Mutating a Three-Helix Minibinder Against a CheW-like Domain

The surface covered here is a mixed one: a greasy patch formed by a loop and neighbouring strands, ringed by positive charge, with a polar loop along one edge and a short stretch of helix at the far end. It belongs to a CheW-like domain-containing protein from Chromatiaceae. The binder is a 78-residue minibinder with three helices. Every structure and every change in binding described below was computed, not measured in the laboratory.

Target sequence: MTELEQLIQSHQQRAFPPPDGAARREQWLGELTQLLSELQEQLIAAGVPQDNIRLLEVPLNEDVLGFYEAPGLCVRIGTSEVVFQPKGARIIGALGRLCVIGPRGRAKLIADVDDNGEKDAPPLHHTQAWRWFVYPEQERGGQFLLTKDSLAHLLKLVLG

Starting binder, the first parent sequence: SMSFFEKYLKKYIEIEKLRKEYEEVANEIHKKKKEKGEKPSKLAEWIIFELHDLIDDMGDIEEIKELLEELKEELKKA

Modelled complex:
């Protein structure tokens, strides 16, 4: 099979995702929507005007999941902008990811399940909330859990 | 000189070869760590997620190769 034929075939397969791919995509979009809603609520409570928060529609094309649109946020804080851009859910070792882009830096948000086992076990099915971790671009291996308290740390990383 | 399409296709082919190698190394790290009841190191996880984005964005080939060699070193420690 030529390289051109392989390229074409790969993209054709993405147009017709299998049924379990559609279910996985819906789970990812649901969890993403919940994350963005929580972020918006906390930014508004911290004093960002609602008019300064804009919902984005980002086209994604992923193996198994196919072509779809995912929500993001564009947030204006003073003269700066922070963008929460979804990147996808087909990633080794994680459930989904976003890039957080600001004028002074970038970070990733990476979704995972609780790894504490019995003590802090996650729900038995994927309809429960995911846990999101911040991966700073400038601090290799410095990831930390995203919480109401650590949101300020994330924003300082990308805003300066 | 080489057309815009030819340069894109050549880069795409190289990226897909690197993607296969990345997937093999990342999956092997997870497999070995799971056998020990552990998670990959924080550095290995950071590199895995950085490589994924660089490859998906058809990023800099040299940077991808450098991070992939670092990930292979993490595999040796696994």
């Amino acid at each position: 099979m030529t390289e051109l034929e392989q390229l074409i075939q790969s993209h054709q397969q993405r147009a017709f995702p299998p049924p379990d791919g559609a279910a996985r995509r819906e789970q990812w979009l649901g969890e993403l929507t919940q994350l963005l809603s929580e972020l918006q609520e906390q930014l508004i409570a911290a004093g960002v005007p609602q008019d300064n928060i804009r919902l984005l529609e980002v086209p994604l094309n992923e193996d198994v999941l196919g072509f779809y649109e995912a929500p993001g946020l564009c947030v204006r804080i003073g003269t700066s902008e922070v963008v929460f851009q979804p990147k996808g859910a087909r990633i080794i070792g994680a459930l989904g990811r976003l890039c957080v882009i600001g004028p002074r830096g970038r970070a990733k948000l990476i979704a995972d399940v609780d790894d504490n086992g019995e003590k802090d076990a996650p729900p038995l099915h994927h309809t429960q909330a995911w846990r999101w971790f911040v991966y700073p671009e400038q601090e290799r291996g410095g990831q930390f859990l995203l919480t109401k308290d650590s949101l300020a740390h994330l924003l300082k990383l990308v805003l300066g | 000189s080489m057309s815009f399409f030819e340069k894109y296709l050549k880069k795409y082919i190289e990226i897909e070869k690197l993607r296969k190698e990345y997937e093999e190394v990342a999956n092997e790290i997870h497999k070995k760590k799971k056998e020990k009841g552990e998670k990959p190191s924080k550095l290995a996880e950071w590199i895995i997620f950085e490589l994924h984005d660089l490859i998906d964005d058809m990023g800099d080939i040299e940077e991808i190769k450098e991070l992939l060699e670092e990930l292979k070193e993490e595999l040796k420690k696994a």

The greasy patch comprised target I91, I92, G93, A94, I110 and Y135. Target R97 and K108 supplied positive charge beside it, and target R140, G141 and Q143 lay in the polar loop. Helix 2 of the binder crossed the middle of this surface, helix 1 ran past target I92 towards target E3 and L7, and helix 3 reached target R140 through E70.

1. The first variant carried two helix 2 mutations, I to M at position 48 and F to Y at position 49. Binder I48 just grazed target I92, while F49 was buried against target I91, G93, A94, I110 and Y135. The variant was predicted to bind the target about as tightly as the parent sequence, which was kept. Y49 held most of the greasy contacts, added target K108, and its side chain hydrogen-bonded to the backbone of target G93. Tyrosine is still aromatic, which probably explains why it was tolerated; M48 had no steady contact.

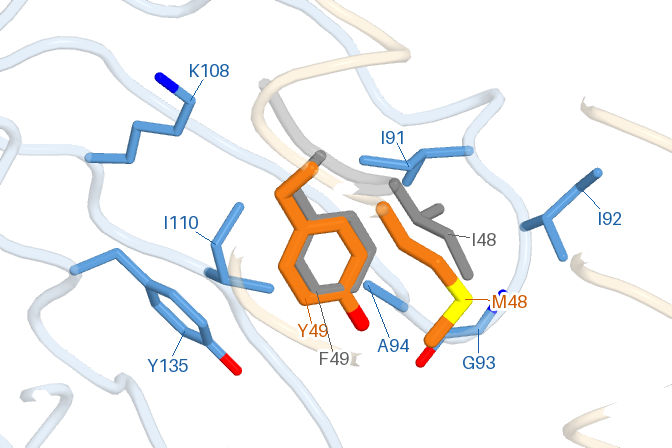
Close-up of F to Y at position 49 and I to M at position 48, with the old side chains in gray, the new ones in orange, and target residues I91, I92, G93, A94, K108, I110 and Y135 in blue. Only one of the repeated predictions is pictured each time, with dashes for its possible hydrogen bonds; the description keeps to bonds found in a majority of the models.

2. Next came K to H at position 39, in the loop before helix 2, and F to E at position 49. Binder K39 made a salt bridge with target D112 and touched target D115; F49 filled the greasy patch as before. Computed for this pair: weaker binding to the target, so the parent sequence stood. E49 gained a salt bridge with target R97 but kept only target I110 and Y135 as packing partners, and H39 had no steady contact. A charged side chain probably suits this greasy patch poorly, though the loss at position 39 may have contributed.

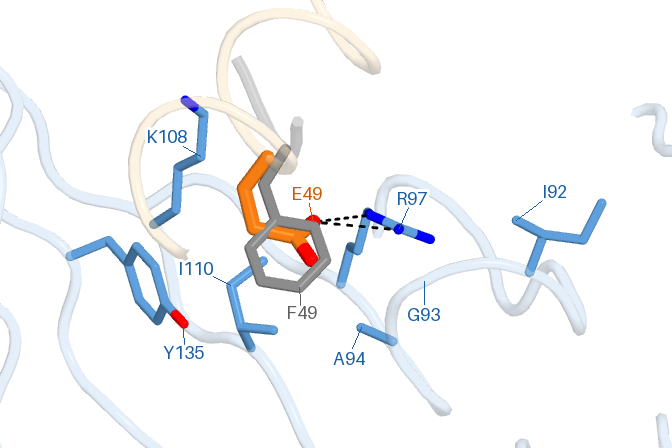
Close-up of F to E at position 49, with target residues I92, G93, A94, R97, K108, I110 and Y135.

3. This variant combined A to D at position 26 in helix 1 with L to R at position 43 in helix 2. Binder A26 rested on target I92, and L43 on target R140. Against the target, the variant was predicted to perform far worse than the parent sequence, which was retained. The model gave no reliable placement for the altered complex, so its new contacts cannot be read. One plausible contributor is repulsion between R43 and target R140, both positively charged.

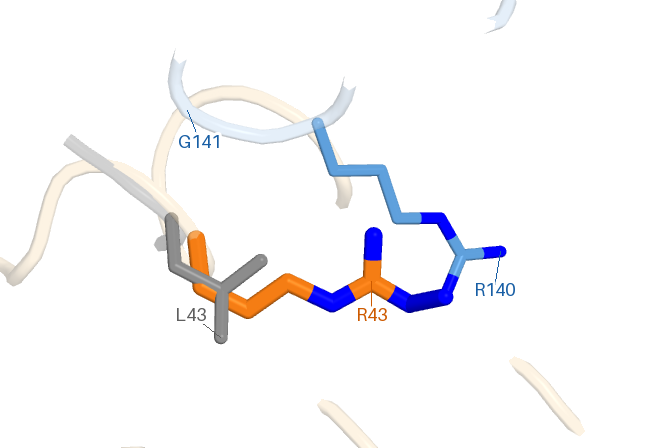
Close-up of L to R at position 43, with target residues R140 and G141.

4. Two acidic residues of helix 2 changed here: E to V at position 45 and D to E at position 57. Binder E45 sat near target D112, a pairing of like charges, and D57 formed a salt bridge with target K87. The variant was predicted to bind less tightly than the parent sequence, which remained in place. V45 packed against target Y135, but E57 only grazed target K87. Binder K42 also lost its backbone hydrogen bond to target Q143. The weakened charge pairing at position 57 may be part of the reason, but the two mutations were not separated.

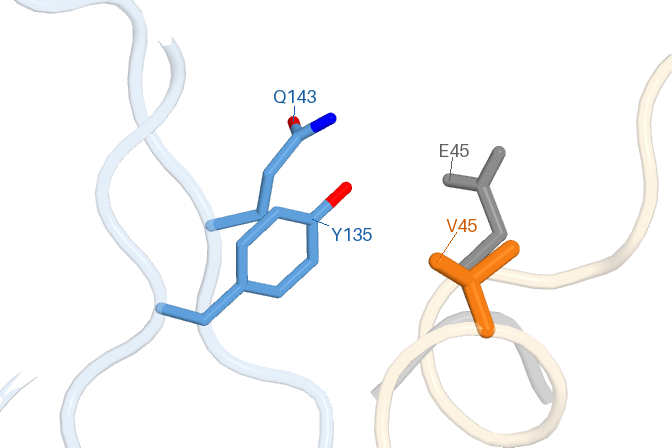
Close-up of E to V at position 45, with target residues Y135 and Q143.

5. The mutations were H to Y at position 30 in helix 1 and W to T at position 46 in helix 2. Binder H30 lay against target I92 and G93. W46 covered target Y135, R140 and G141, and its side chain hydrogen-bonded to the backbone of target P136. Computed for this pair: weaker binding to the target, and no change of parent. Y30 kept both of its neighbours, whereas T46 touched only target R140. Threonine is much smaller than tryptophan, so lost coverage at position 46 is the likelier cause.

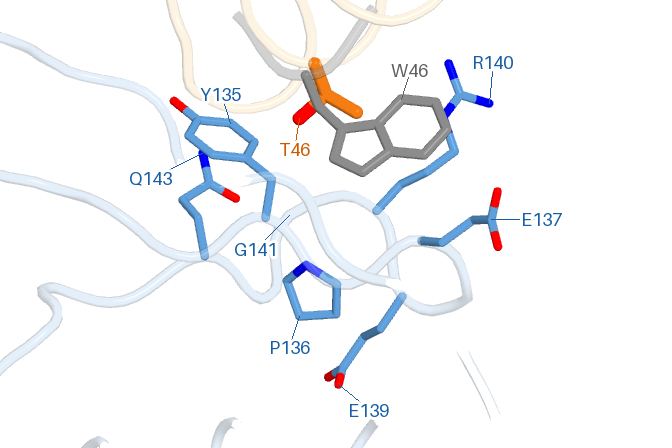
Close-up of W to T at position 46, with target residues Y135, P136, E137, E139, R140, G141 and Q143.

6. Two histidines were replaced: H to L at position 30 and H to Q at position 52. Binder H30 again lay against target I92 and G93. H52 packed on target I91 and R97, and its side chain hydrogen-bonded to target R97 and to the backbone of target R90. Against the target, this variant was predicted to perform better than the parent sequence, so both mutations were carried forward. L30 touched its neighbours only lightly. Q52 still packed on target I91, and its side chain now hydrogen-bonded to the backbone of target I92. Glutamine's polar, uncharged side chain seems to suit this edge, but the contacts do not show which mutation helped.

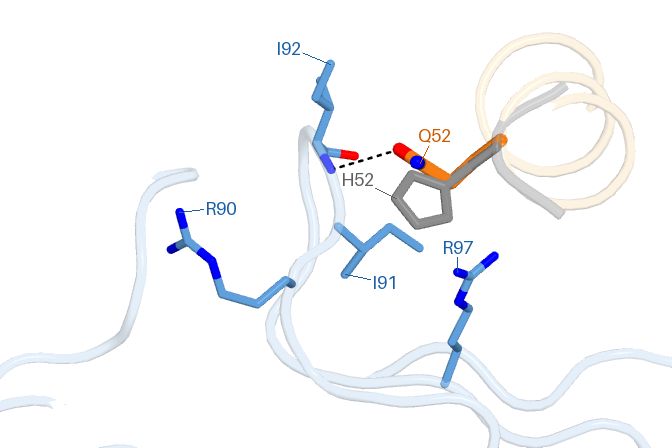
Close-up of H to Q at position 52, with target residues R90, I91, I92 and R97.

7. On the new parent, E to D at position 50 in helix 2 was paired with E to K at position 70 in helix 3. Binder E50 made a salt bridge with target K108 but sat near the like-charged target E137; E70 made a salt bridge with target R140. The variant was predicted to bind far less tightly than the parent sequence, which was kept. D50 preserved the bridge to target K108, while K70 had no steady contact. Binder K42 also lost its hydrogen bonds to target Q143. Placing a positive lysine near target R140 is a likely contributor.

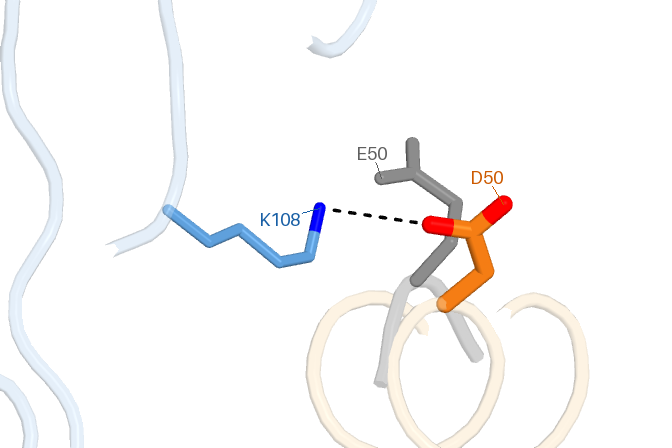
Close-up of E to D at position 50, with target residue K108.

8. Both mutations here removed an acid from helix 2: E to M at position 50 and D to A at position 53. Binder E50 had the contacts just described, and D53 made salt bridges with target R97 and K108. Computed for this pair: tighter binding to the target, and both mutations joined the parent sequence. M50 packed on target K108, Y135 and E137, and A53 still touched target R97 and K108. Binder W46 gained contacts with target E139, although D57 lost its salt bridge with target K87. Relief of the repulsion between E50 and target E137 may have helped; the two mutations cannot be ranked.

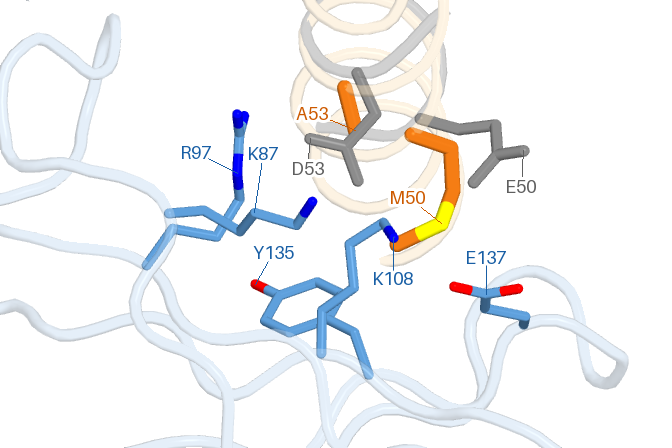
Close-up of D to A at position 53 and E to M at position 50, with target residues K87, R97, K108, Y135 and E137.

9. This variant joined A to V at position 44 with A to D at position 53, the latter restoring the original aspartate. Binder A44 had no steady contact, and A53 packed on target R97 and K108. Against the target, the variant was predicted to perform worse than the parent sequence, which stayed. V44 also lacked contact. D53 regained its salt bridges with target R97 and K108, but lay near target E137, and M50 no longer packed on target Y135. Like-charge repulsion from target E137 could offset the restored bridges.

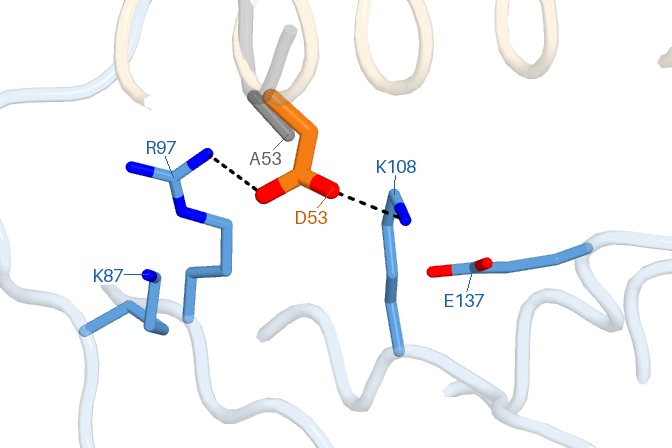
Close-up of A to D at position 53, with target residues K87, R97, K108 and E137.

10. Here L to E at position 43 accompanied E to F at position 70, both beside target R140. Binder L43 packed on that arginine, and E70 bridged to it. The variant was predicted to bind about as tightly as the parent sequence, and was not adopted. E43 still packed on target R140, F70 only brushed it, and binder I47 moved into contact with it. A negative charge at position 43 may have made up for the one removed at position 70.

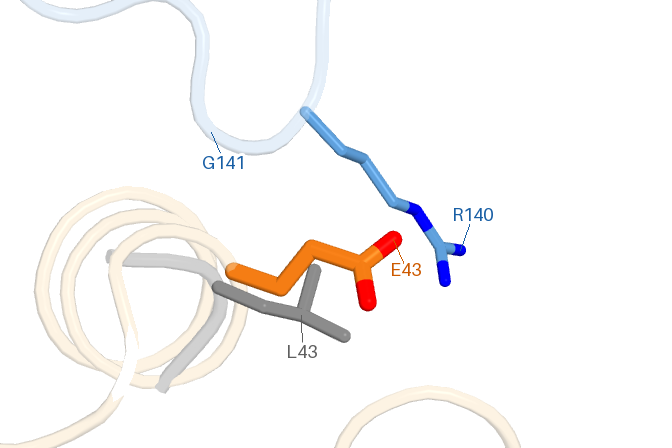
Close-up of L to E at position 43, with target residues R140 and G141.

11. The mutation A to D at position 26 returned, now with L to I at position 43. In the current parent, binder A26 only skimmed target I92, while L43 packed on target R140. Computed for this pair: weaker binding to the target, and the parent sequence was retained. D26 still skimmed target I92, but binder Y22 and E23 lost their packing there; I43 touched target R140 and G141 only lightly. A charged D26 beside a greasy isoleucine is a plausible cause, though position 43 changed too.

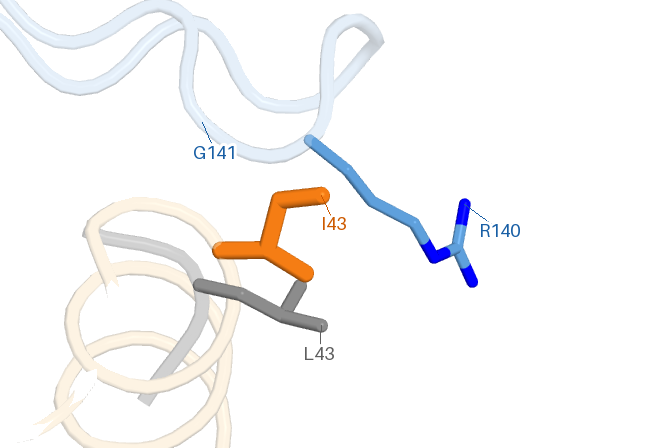
Close-up of L to I at position 43, with target residues R140 and G141.

12. Two conservative mutations followed: L to M at position 9 in helix 1 and I to L at position 47 in helix 2. Binder L9 was at the fringe of target L7, and I47 at the fringe of target R140. Against the target, the variant was predicted to perform on a par with the parent sequence, which was left unchanged. M9 had no steady contact, and L47 stayed at the fringe. Swapping one greasy side chain for another at such marginal positions would be expected to matter little.

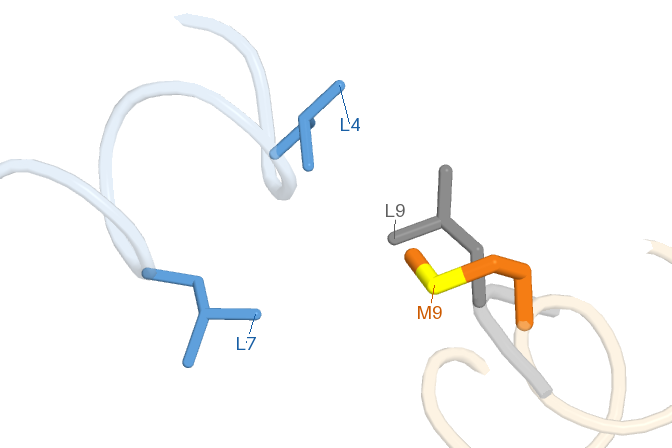
Close-up of L to M at position 9, with target residues L4 and L7.

13. The mutations were K to F at position 42 and I to T at position 47, both in helix 2. Binder K42 packed on target G141 and Q143, its side chain hydrogen-bonded to the backbone of target Q143, and its own backbone also bonded to that residue. I47 grazed target R140. The variant was predicted to bind less tightly than the parent sequence, which was kept. F42 packed on target Q143 without either hydrogen bond, and T47 had no steady contact. Phenylalanine's side chain cannot hydrogen-bond, a likely handicap beside this polar loop.

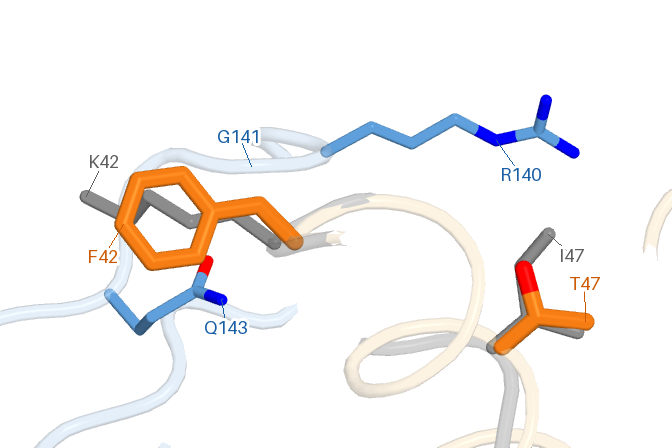
Close-up of K to F at position 42 and I to T at position 47, with target residues R140, G141 and Q143.

14. Position 42 changed again, K to R, together with K to P at position 17 in helix 1. Binder K17 touched nothing on the target; K42 had the contacts just listed. Computed for this pair: essentially unaltered binding to the target, and no new parent. P17 also made no contact. The R42 side chain hydrogen-bonded to the backbone of target G141 and Q143, and the backbone bond to target Q143 survived. Arginine, like lysine, is long, positive and able to hydrogen-bond, which probably explains the similar result.

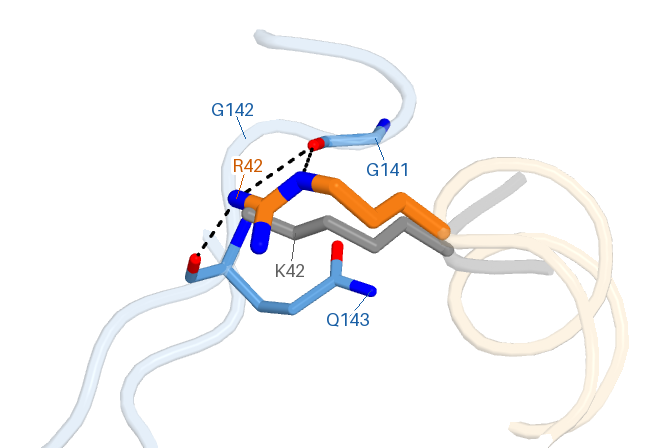
Close-up of K to R at position 42, with target residues G141, G142 and Q143.

15. Two acids became tyrosines: D to Y at position 57 in helix 2 and E to Y at position 70 in helix 3. Binder D57 now only grazed target K87, while E70 bridged to target R140. Against the target, the variant was predicted to perform far worse than the parent sequence, which remained. Y57 actually gained contact, packing on target K87 and hydrogen-bonding to its backbone, and Y70 brushed target R140. The lost salt bridge may have contributed, but the contacts do not explain so large a drop.

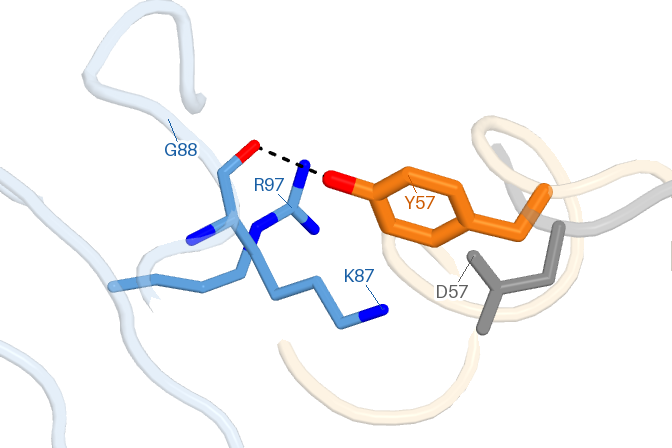
Close-up of D to Y at position 57, with target residues K87, G88 and R97.

16. This variant paired K to D at position 39 with D to N at position 57. Binder K39 was near target R131, a like charge, and D57 grazed target K87. The variant was predicted to bind far less tightly than the parent sequence, which was kept. No dependable model of the altered complex emerged, so the contacts offer no explanation. N57 does lack the negative charge that could attract target K87, but its share of the loss is unknown.

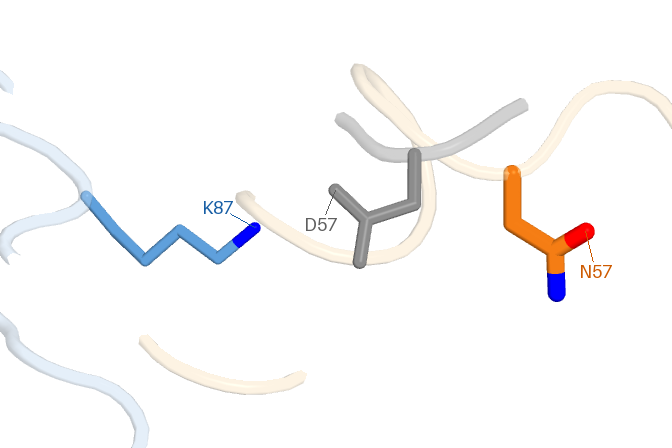
Close-up of D to N at position 57, laid onto the earlier design's pose, with target residue K87.

17. Here K to H at position 42 was joined by L to E at position 67 in helix 3. Binder K42 had its usual bonds to target Q143, and L67 just reached target R140. Computed for this pair: binding to the target about level with the parent sequence, which was not replaced. H42 still packed on target G141 and Q143, its side chain hydrogen-bonded to the backbone of target G141, and the backbone bond to target Q143 persisted. E67 formed a salt bridge with target R140. Histidine can also hydrogen-bond, which fits its being tolerated.

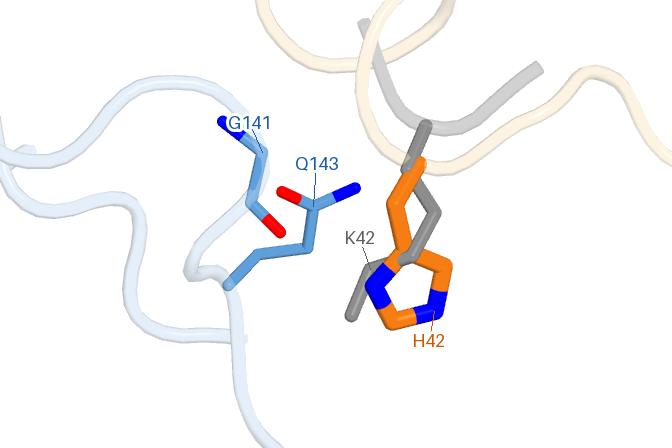
Close-up of K to H at position 42, with target residues G141 and Q143.

18. The last variant changed I to V at position 48 and F to W at position 49. Binder I48 grazed target I92, and F49 occupied the greasy patch. Against the target, the variant was predicted to perform worse than the parent sequence, which therefore stood. W49 packed on target G93, A94, I110 and Y135 and hydrogen-bonded to target Y135, but lost target I91; V48 had no steady contact. Tryptophan's extra bulk may fit this patch less well than phenylalanine.

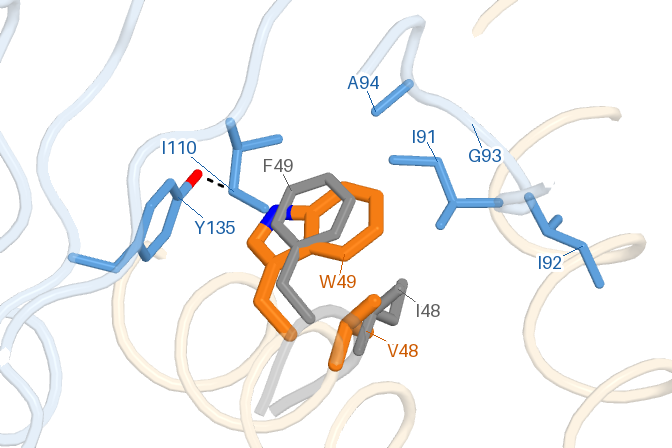
Close-up of F to W at position 49 and I to V at position 48, with target residues I91, I92, G93, A94, I110 and Y135.

The overall best was the parent sequence established by the eighth variant. It differed from the start by L30, Q52, M50 and A53, and was predicted to bind more tightly than the starting binder.

Final binder: SMSFFEKYLKKYIEIEKLRKEYEEVANEILKKKKEKGEKPSKLAEWIIFMLQALIDDMGDIEEIKELLEELKEELKKA

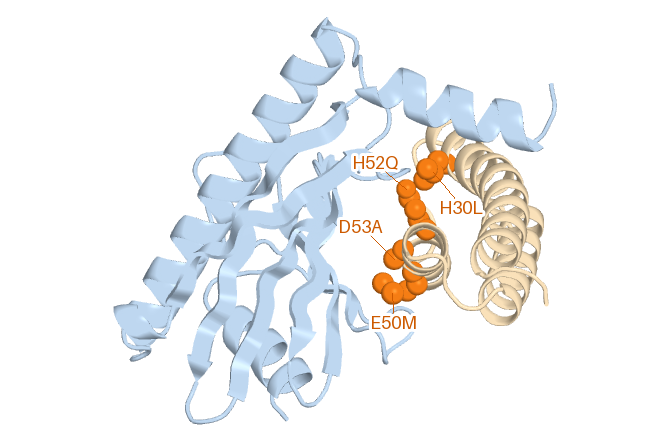
The whole final complex, with the target in pale blue, the binder in pale orange, and the side chains that differ from the start as orange spheres.

What does this target want from a binder? The predictions favor a helix whose centre is greasy and whose ends are polar. At position 49 they favor phenylalanine, with tyrosine a near equal; glutamate and tryptophan both came with losses. Position 46 appears to need a broad aromatic such as tryptophan. At position 42, a side chain that can hydrogen-bond to the target's polar loop is favored: lysine, arginine and histidine were comparable, phenylalanine was not.

Near target K108 and E137, methionine at position 50 with alanine at position 53 was favored over two acids, so a salt bridge is not automatically a gain. Glutamine at position 52 and leucine at position 30 arrived together and should be credited together. Aspartate at position 57 is worth keeping, since all three replacements accompanied losses, though never alone.

Around target R140, avoid added positive charge. Glutamate at position 70 is a sensible default, but its salt bridge may be replaceable, as the variant with E43 and F70 held level. Aspartate at position 26, beside target I92, is best avoided: it appeared in two weaker variants, both also altered at position 43.